# Edits to a minibinder against a Pseudonocardiaceae anti-sigma factor antagonist

The target was an anti-sigma factor antagonist from Pseudonocardiaceae, possibly a single domain of the protein. Its site was a largely helical surface combining nonpolar side chains with serines, threonines and glutamines.

Target sequence: MMSRMSSAEFQSLSIEVGQGPSGPVLSVRGEVDTVTAPELQAGVEQAMPGSGRVLVVDLSGVTFLSSAGLSVLVQAHQRAGEAGCEVRIVTNASTARVFQLTGLTETLRLFDSADAAREA

Starting binder, 91 residues: SNVLQNIAAEAFDIQIDILEMEDESEALKKAKKVMKKVIKLFVGPQTIKNVKKIIKLMKKVRKEIKKVGDKKIEKKIKKVIKALEKYVANN

Nothing was tested at the bench, and all structures and effects on binding were computed. Each mutant carried one binder edit and was compared with the template, the best design up to that point.

## Helix 1 contacts with target Leu101 and Gln75

Ile16Thr replaced a helix 1 side chain that packed against target Leu101 and Thr102. Predicted binding was much weaker. Threonine kept no steady contact, although binder Phe12 reached target Ser67, and binder Ile39 and Val43 reached target Leu104. The shorter, more polar side chain probably left a nonpolar patch uncovered.

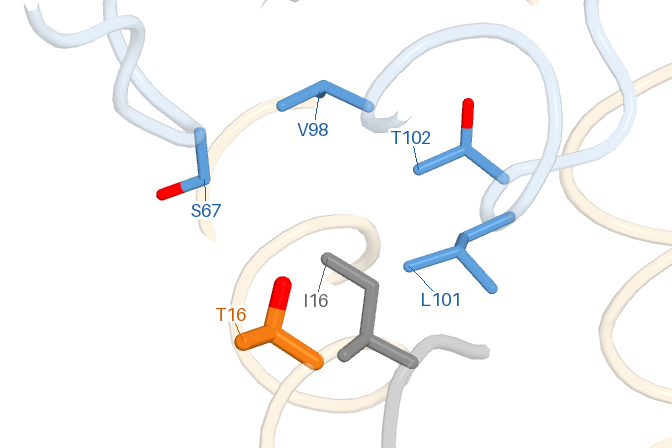
Ile16Thr near target Ser67, Val98, Leu101 and Thr102, with the old side chain gray, the new one orange and target residues blue. Throughout, dashed lines are the polar contacts of just the one model drawn; the description keeps to bonds found in a majority of the models.

Gln5Leu altered a helix 1 residue that hydrogen-bonded to target Gln41 and Gln75 and lay against Ser71, Val72 and Gln75. The edit was predicted to be advantageous, and this mutant became the template. Leucine gave up both bonds to the glutamines but kept the packing and a backbone hydrogen bond with Ser71. Covering this surface with hydrocarbon may have been worth more than polar bonds that compete with water.

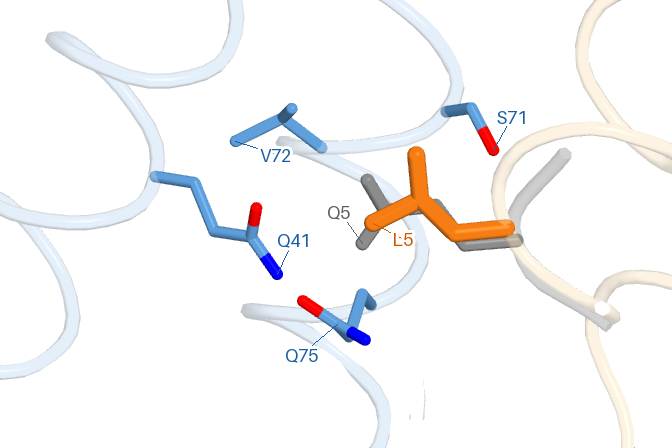
Gln5Leu with target Gln41, Ser71, Val72 and Gln75.

## Helix 2 and the face around target Ser71

Val43Glu changed a helix 2 residue that rested on target Val74 and Thr107 and made a backbone hydrogen bond with Gln78. By the model, the mutant was far less likely to bind. Glutamate lost that bond, gained one to Thr107 and also touched Leu104, while binder Leu5 left target Val72. One new hydrogen bond probably could not pay for placing a charge among nonpolar groups.

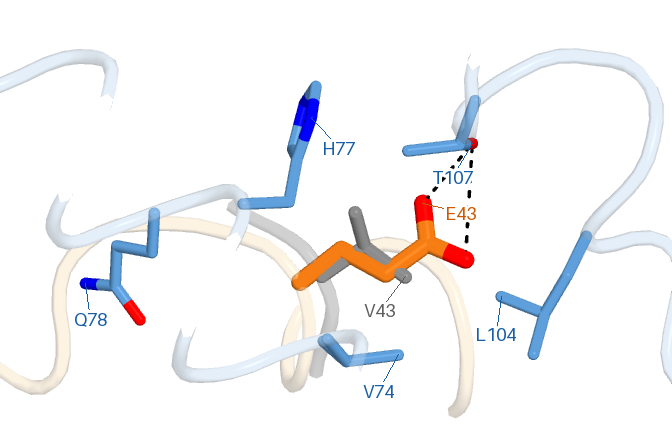
Val43Glu with target Val74, His77, Gln78, Leu104 and Thr107.

Ala8Val enlarged a helix 1 residue that only grazed target Ser71. Predicted binding was essentially unchanged, and alanine was retained. Valine packed on Ser71 and binder Phe12 reached target Leu104, but binder Asn2 lost its hydrogen bond to target Gln41. These changes may have cancelled out.

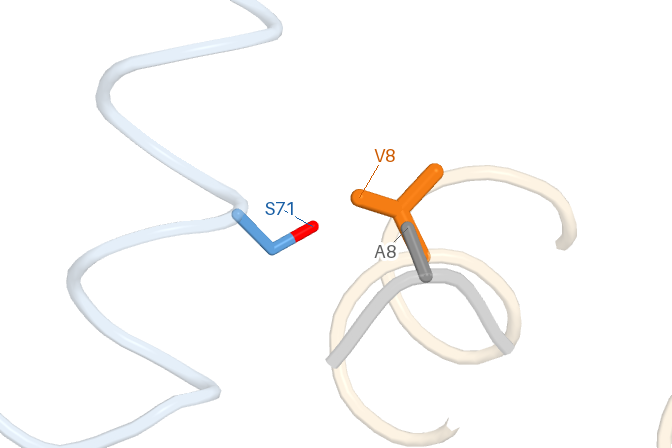
Ala8Val beside target Ser71.

One turn along, Ala9Leu replaced a methyl group that made only light contact with target Ser67, Ala68 and Ser71 in this template. This was predicted to be severely damaging. The mutant could not be placed on the target with confidence, possibly because the helix lay too close to leave room for leucine.

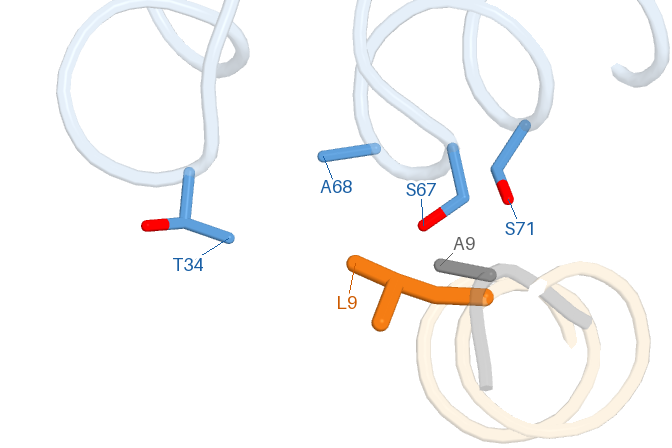
Ala9Leu with target Thr34, Ser67, Ala68 and Ser71.

Phe12Thr removed a helix 1 aromatic ring that sat on target Leu70, Ser71 and Val74. Predicted binding was greatly reduced, and no reliable bound arrangement emerged. Threonine was presumably too short and polar to cover this central patch.

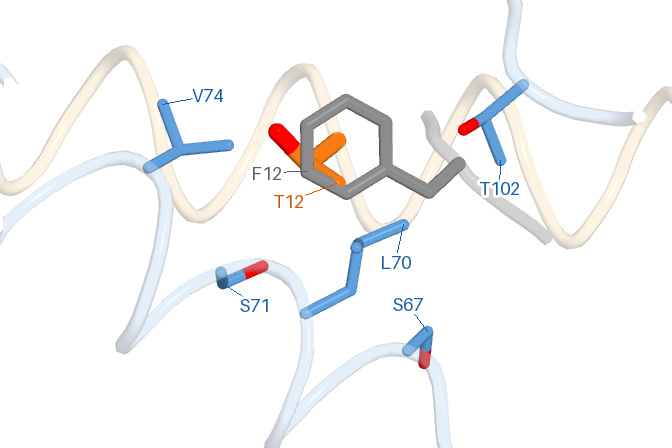
Phe12Thr with target Ser67, Leu70, Ser71, Val74 and Thr102.

Ala9His put an imidazole ring where alanine had skimmed target Ser67, Ala68 and Ser71. The model made this mutant much less likely to bind. Histidine packed on Ser67 and Ala68, and binder Ile39 met target Leu104. However, binder Leu5 lost its Val72 contact and its backbone bond with Ser71, and binder Asp13 lost a backbone bond with Ser67. The ring appeared to wedge the helix away from the target.

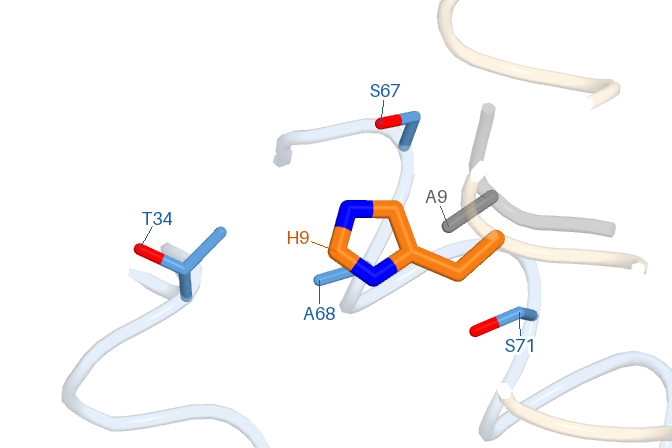
Ala9His with target Thr34, Ser67, Ala68 and Ser71.

## The flanking patches and the centre

Val43Thr exchanged a methyl for a hydroxyl in the residue lying on target Val74 and Thr107. The edit was predicted to be tolerated, without a gain, so valine stayed. Threonine kept both contacts, though not the backbone bond with Gln78. Its similar branched shape probably preserved the fit.

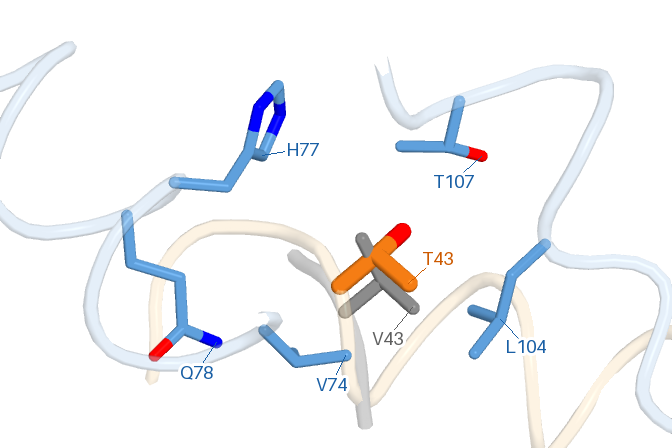
Val43Thr with target Val74, His77, Gln78, Leu104 and Thr107.

Ile16Leu rearranged the branching of the side chain on target Leu101 and Thr102. Predicted binding hardly changed, and isoleucine was kept. Leucine held only Thr102. Binder Leu5 and Ile39 gained contacts with target Gln41 and Leu104, respectively, while binder Asp13 lost its backbone bond with Ser67. Given the threonine result, nonpolar bulk seemed more important here than exact shape.

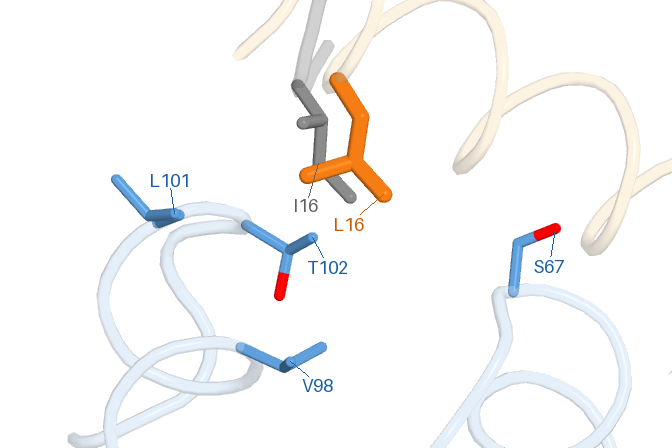
Ile16Leu with target Ser67, Val98, Leu101 and Thr102.

Phe12Gly deleted the side chain covering target Leu70, Ser71 and Val74. Predicted binding was far weaker, and the model found no dependable placement. Glycine likely left a cavity and may also have loosened the helix.

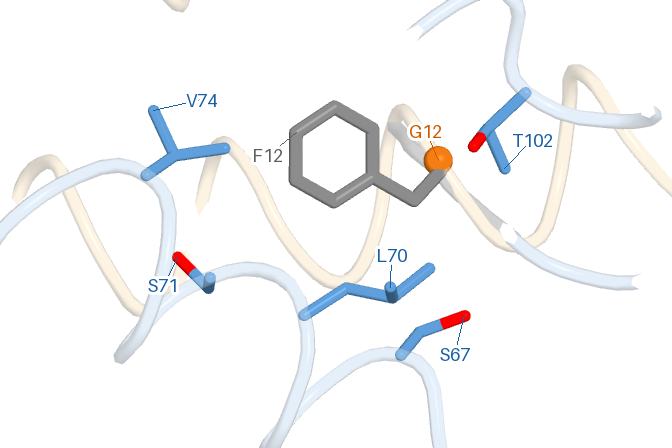
Phe12Gly laid onto the earlier design's pose, with target Ser67, Leu70, Ser71, Val74 and Thr102.

## The rim and the helix-to-helix contacts

Ser1Val changed the binder's N-terminal loop residue, which brushed target Gln75 and Arg79. The mutant was less likely to bind, by the model. Valine retained only a faint contact with Gln75, a difference too small to explain the outcome.

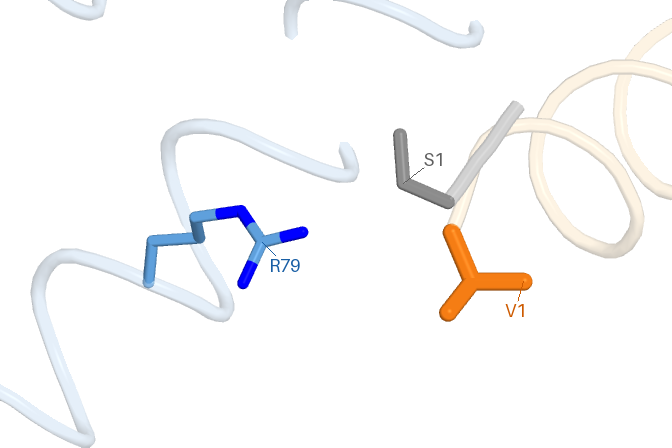
Ser1Val near target Arg79.

Val43Met lengthened the side chain on target Val74 and Thr107. Predicted binding was reduced, though less than with glutamate. Methionine extended to target Leu104 and Leu108, and binder Phe12 also touched Leu104, but the backbone bond with Gln78 disappeared. Threonine had lost that bond without penalty, so excess length was the likelier cause.

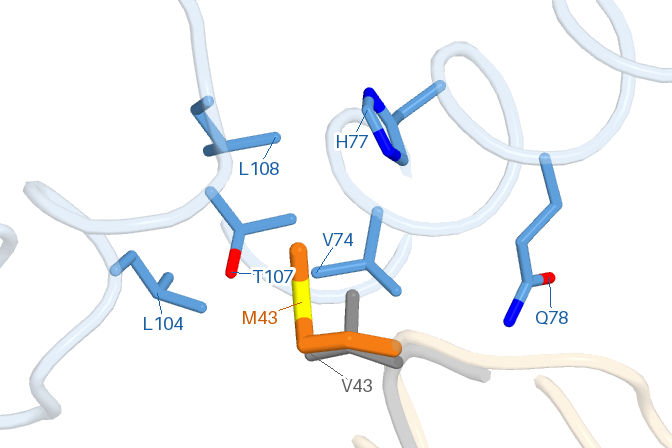
Val43Met with target Val74, His77, Gln78, Leu104, Thr107 and Leu108.

Leu5Val shortened the residue packed against target Ser71, Val72 and Gln75. Predicted binding stayed about level, and leucine remained. Valine no longer reached Val72 but kept the other contacts and the backbone bond with Ser71, which apparently sufficed.

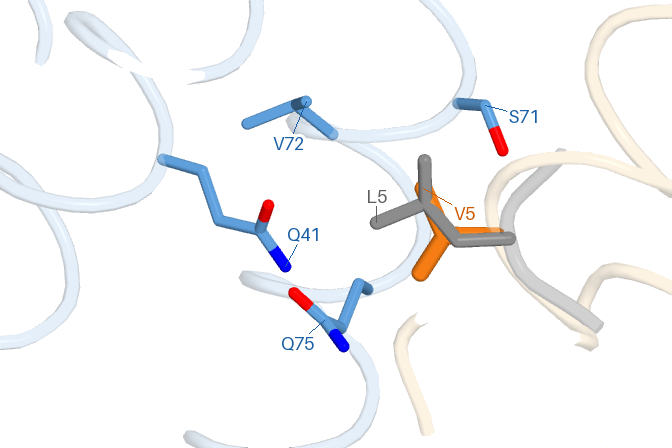
Leu5Val with target Gln41, Ser71, Val72 and Gln75.

Ala9Val added two methyl groups to the residue just touching target Ser67, Ala68 and Ser71. The model predicted this to be highly damaging. Valine packed on Ser67 and Ala68, but binder Leu5 lost its packing on Ser71 and Val72, and binder Asn2 lost its bond to target Gln41. As with leucine and histidine, added bulk probably prevented the helix from seating.

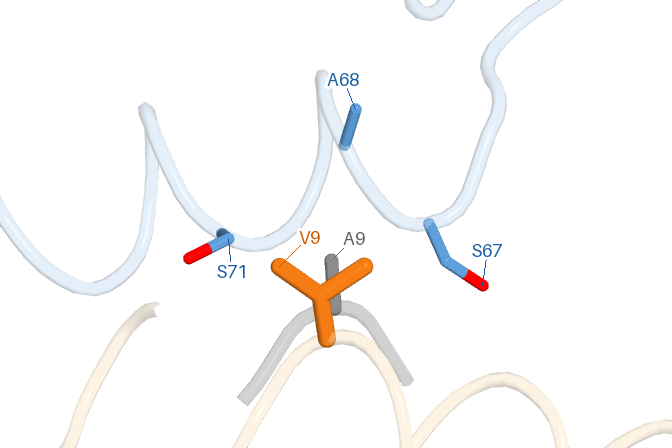
Ala9Val with target Ser67, Ala68 and Ser71.

Leu5Met placed a flexible, unbranched chain where leucine met target Ser71, Val72 and Gln75. It was predicted to be tolerated but no better, leaving the template as it was. Methionine kept every contact and added packing on Gln41. This position seemed to accept nonpolar side chains of several shapes.

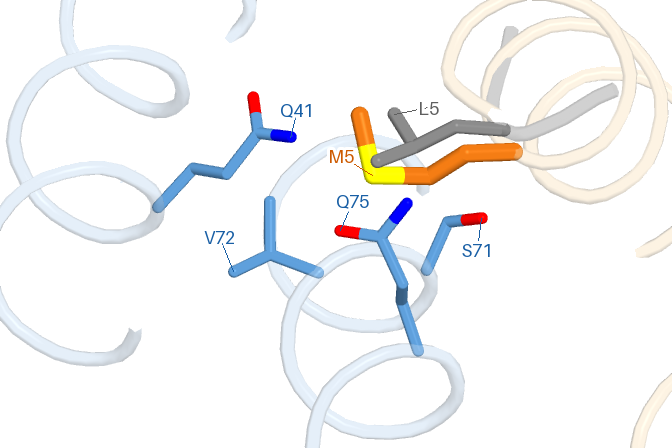
Leu5Met with target Gln41, Ser71, Val72 and Gln75.

## From the centre of helix 1 outward

Phe12Leu substituted an aliphatic group for the ring on target Leu70, Ser71 and Val74. Predicted binding was stronger, and the edit joined Gln5Leu in the template. Leucine left Val74 but packed on Ser67, Leu70, Ser71 and Thr102. Binder Ala9 gained backbone hydrogen bonds with Ser67 and Ser71, and binder Gln15 bonded to the backbone of target Thr102. Binder Ile16 lost its Thr102 contact, and the Asp13 and Val43 backbone bonds with the target also went. Leucine may have let the helix settle closer while still providing the cover that threonine and glycine could not.

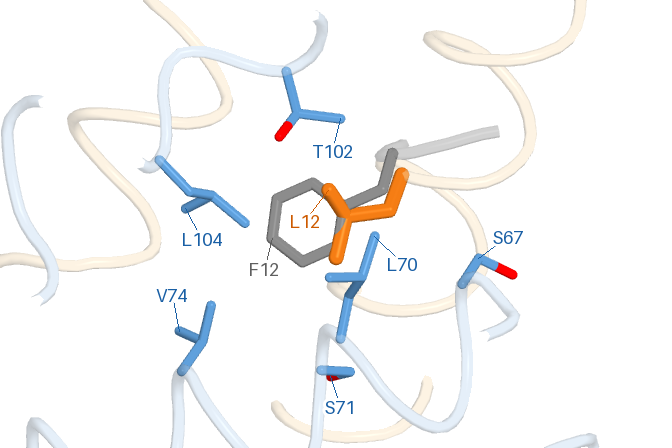
Phe12Leu with target Ser67, Leu70, Ser71, Val74, Thr102 and Leu104.

Leu19Met altered the residue farther along helix 1 that packed on target Leu101. Predicted binding improved, and the edit was carried forward. Methionine kept the same partner, while binder Ile16 gained packing on target Val98 and Thr102. Binder Gln15 moved its hydrogen bond to the backbone of Leu101, and binder Leu12 left target Ser67. The more flexible side chain perhaps allowed its neighbours to fit better.

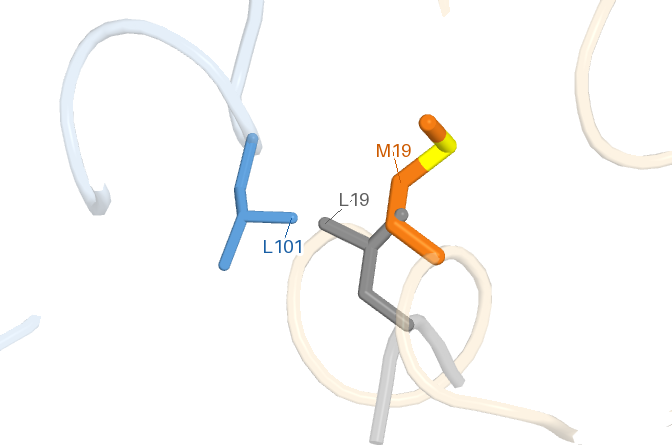
Leu19Met beside target Leu101.

Gln46Gly removed a side chain in the loop after helix 2 that had slight contact with target Gln78. Predicted binding was about the same, and the edit was not adopted. Glycine made no lasting contact, suggesting that the glutamine had contributed little.

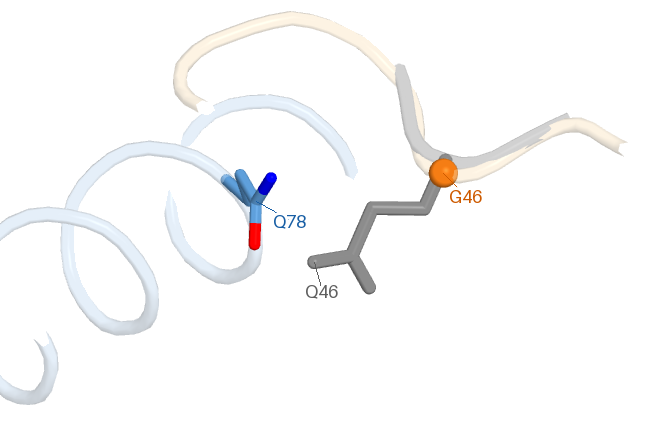
Gln46Gly near target Gln78.

## The resulting interface

The best design overall carried Gln5Leu/Phe12Leu/Leu19Met. Its predicted binding was much stronger than that of the starting binder, and its interface was modelled with confidence.

Final sequence: SNVLLNIAAEALDIQIDIMEMEDESEALKKAKKVMKKVIKLFVGPQTIKNVKKIIKLMKKVRKEIKKVGDKKIEKKIKKVIKALEKYVANN

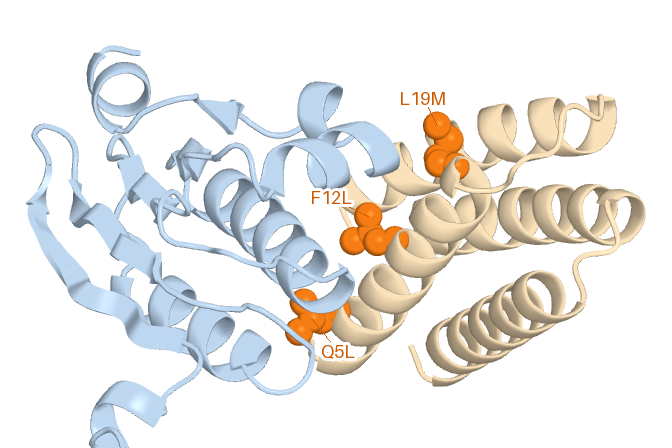
The whole final complex, with the target pale blue, the binder pale orange and side chains that differ from the start as orange spheres.

## What the target wants from a binder

The predictions favored a nonpolar stripe along binder helix 1. Leucine, valine or methionine suited position 5, over target Ser71 and Gln75. Leucine did best at position 12, against target Leu70, Ser71 and Thr102. Position 16 took isoleucine or leucine near target Thr102, and methionine was preferred to leucine at position 19, on target Leu101. Position 9 favored alanine, apparently because it let the helix approach target Ser67 and Ser71. On helix 2, position 43 favored compact valine or threonine against target Val74 and Thr107.

Polar contacts bordered this core, including salt bridges from binder Glu20 to target Arg97 and from binder Lys36 and Lys40 to target Glu106, though no edit tested them. The predictions argued against added bulk at position 9, very small or short polar residues at 12, threonine at 16, long or negatively charged residues at 43, and valine at 1. Extra contacts by a larger side chain did not by themselves improve predicted binding.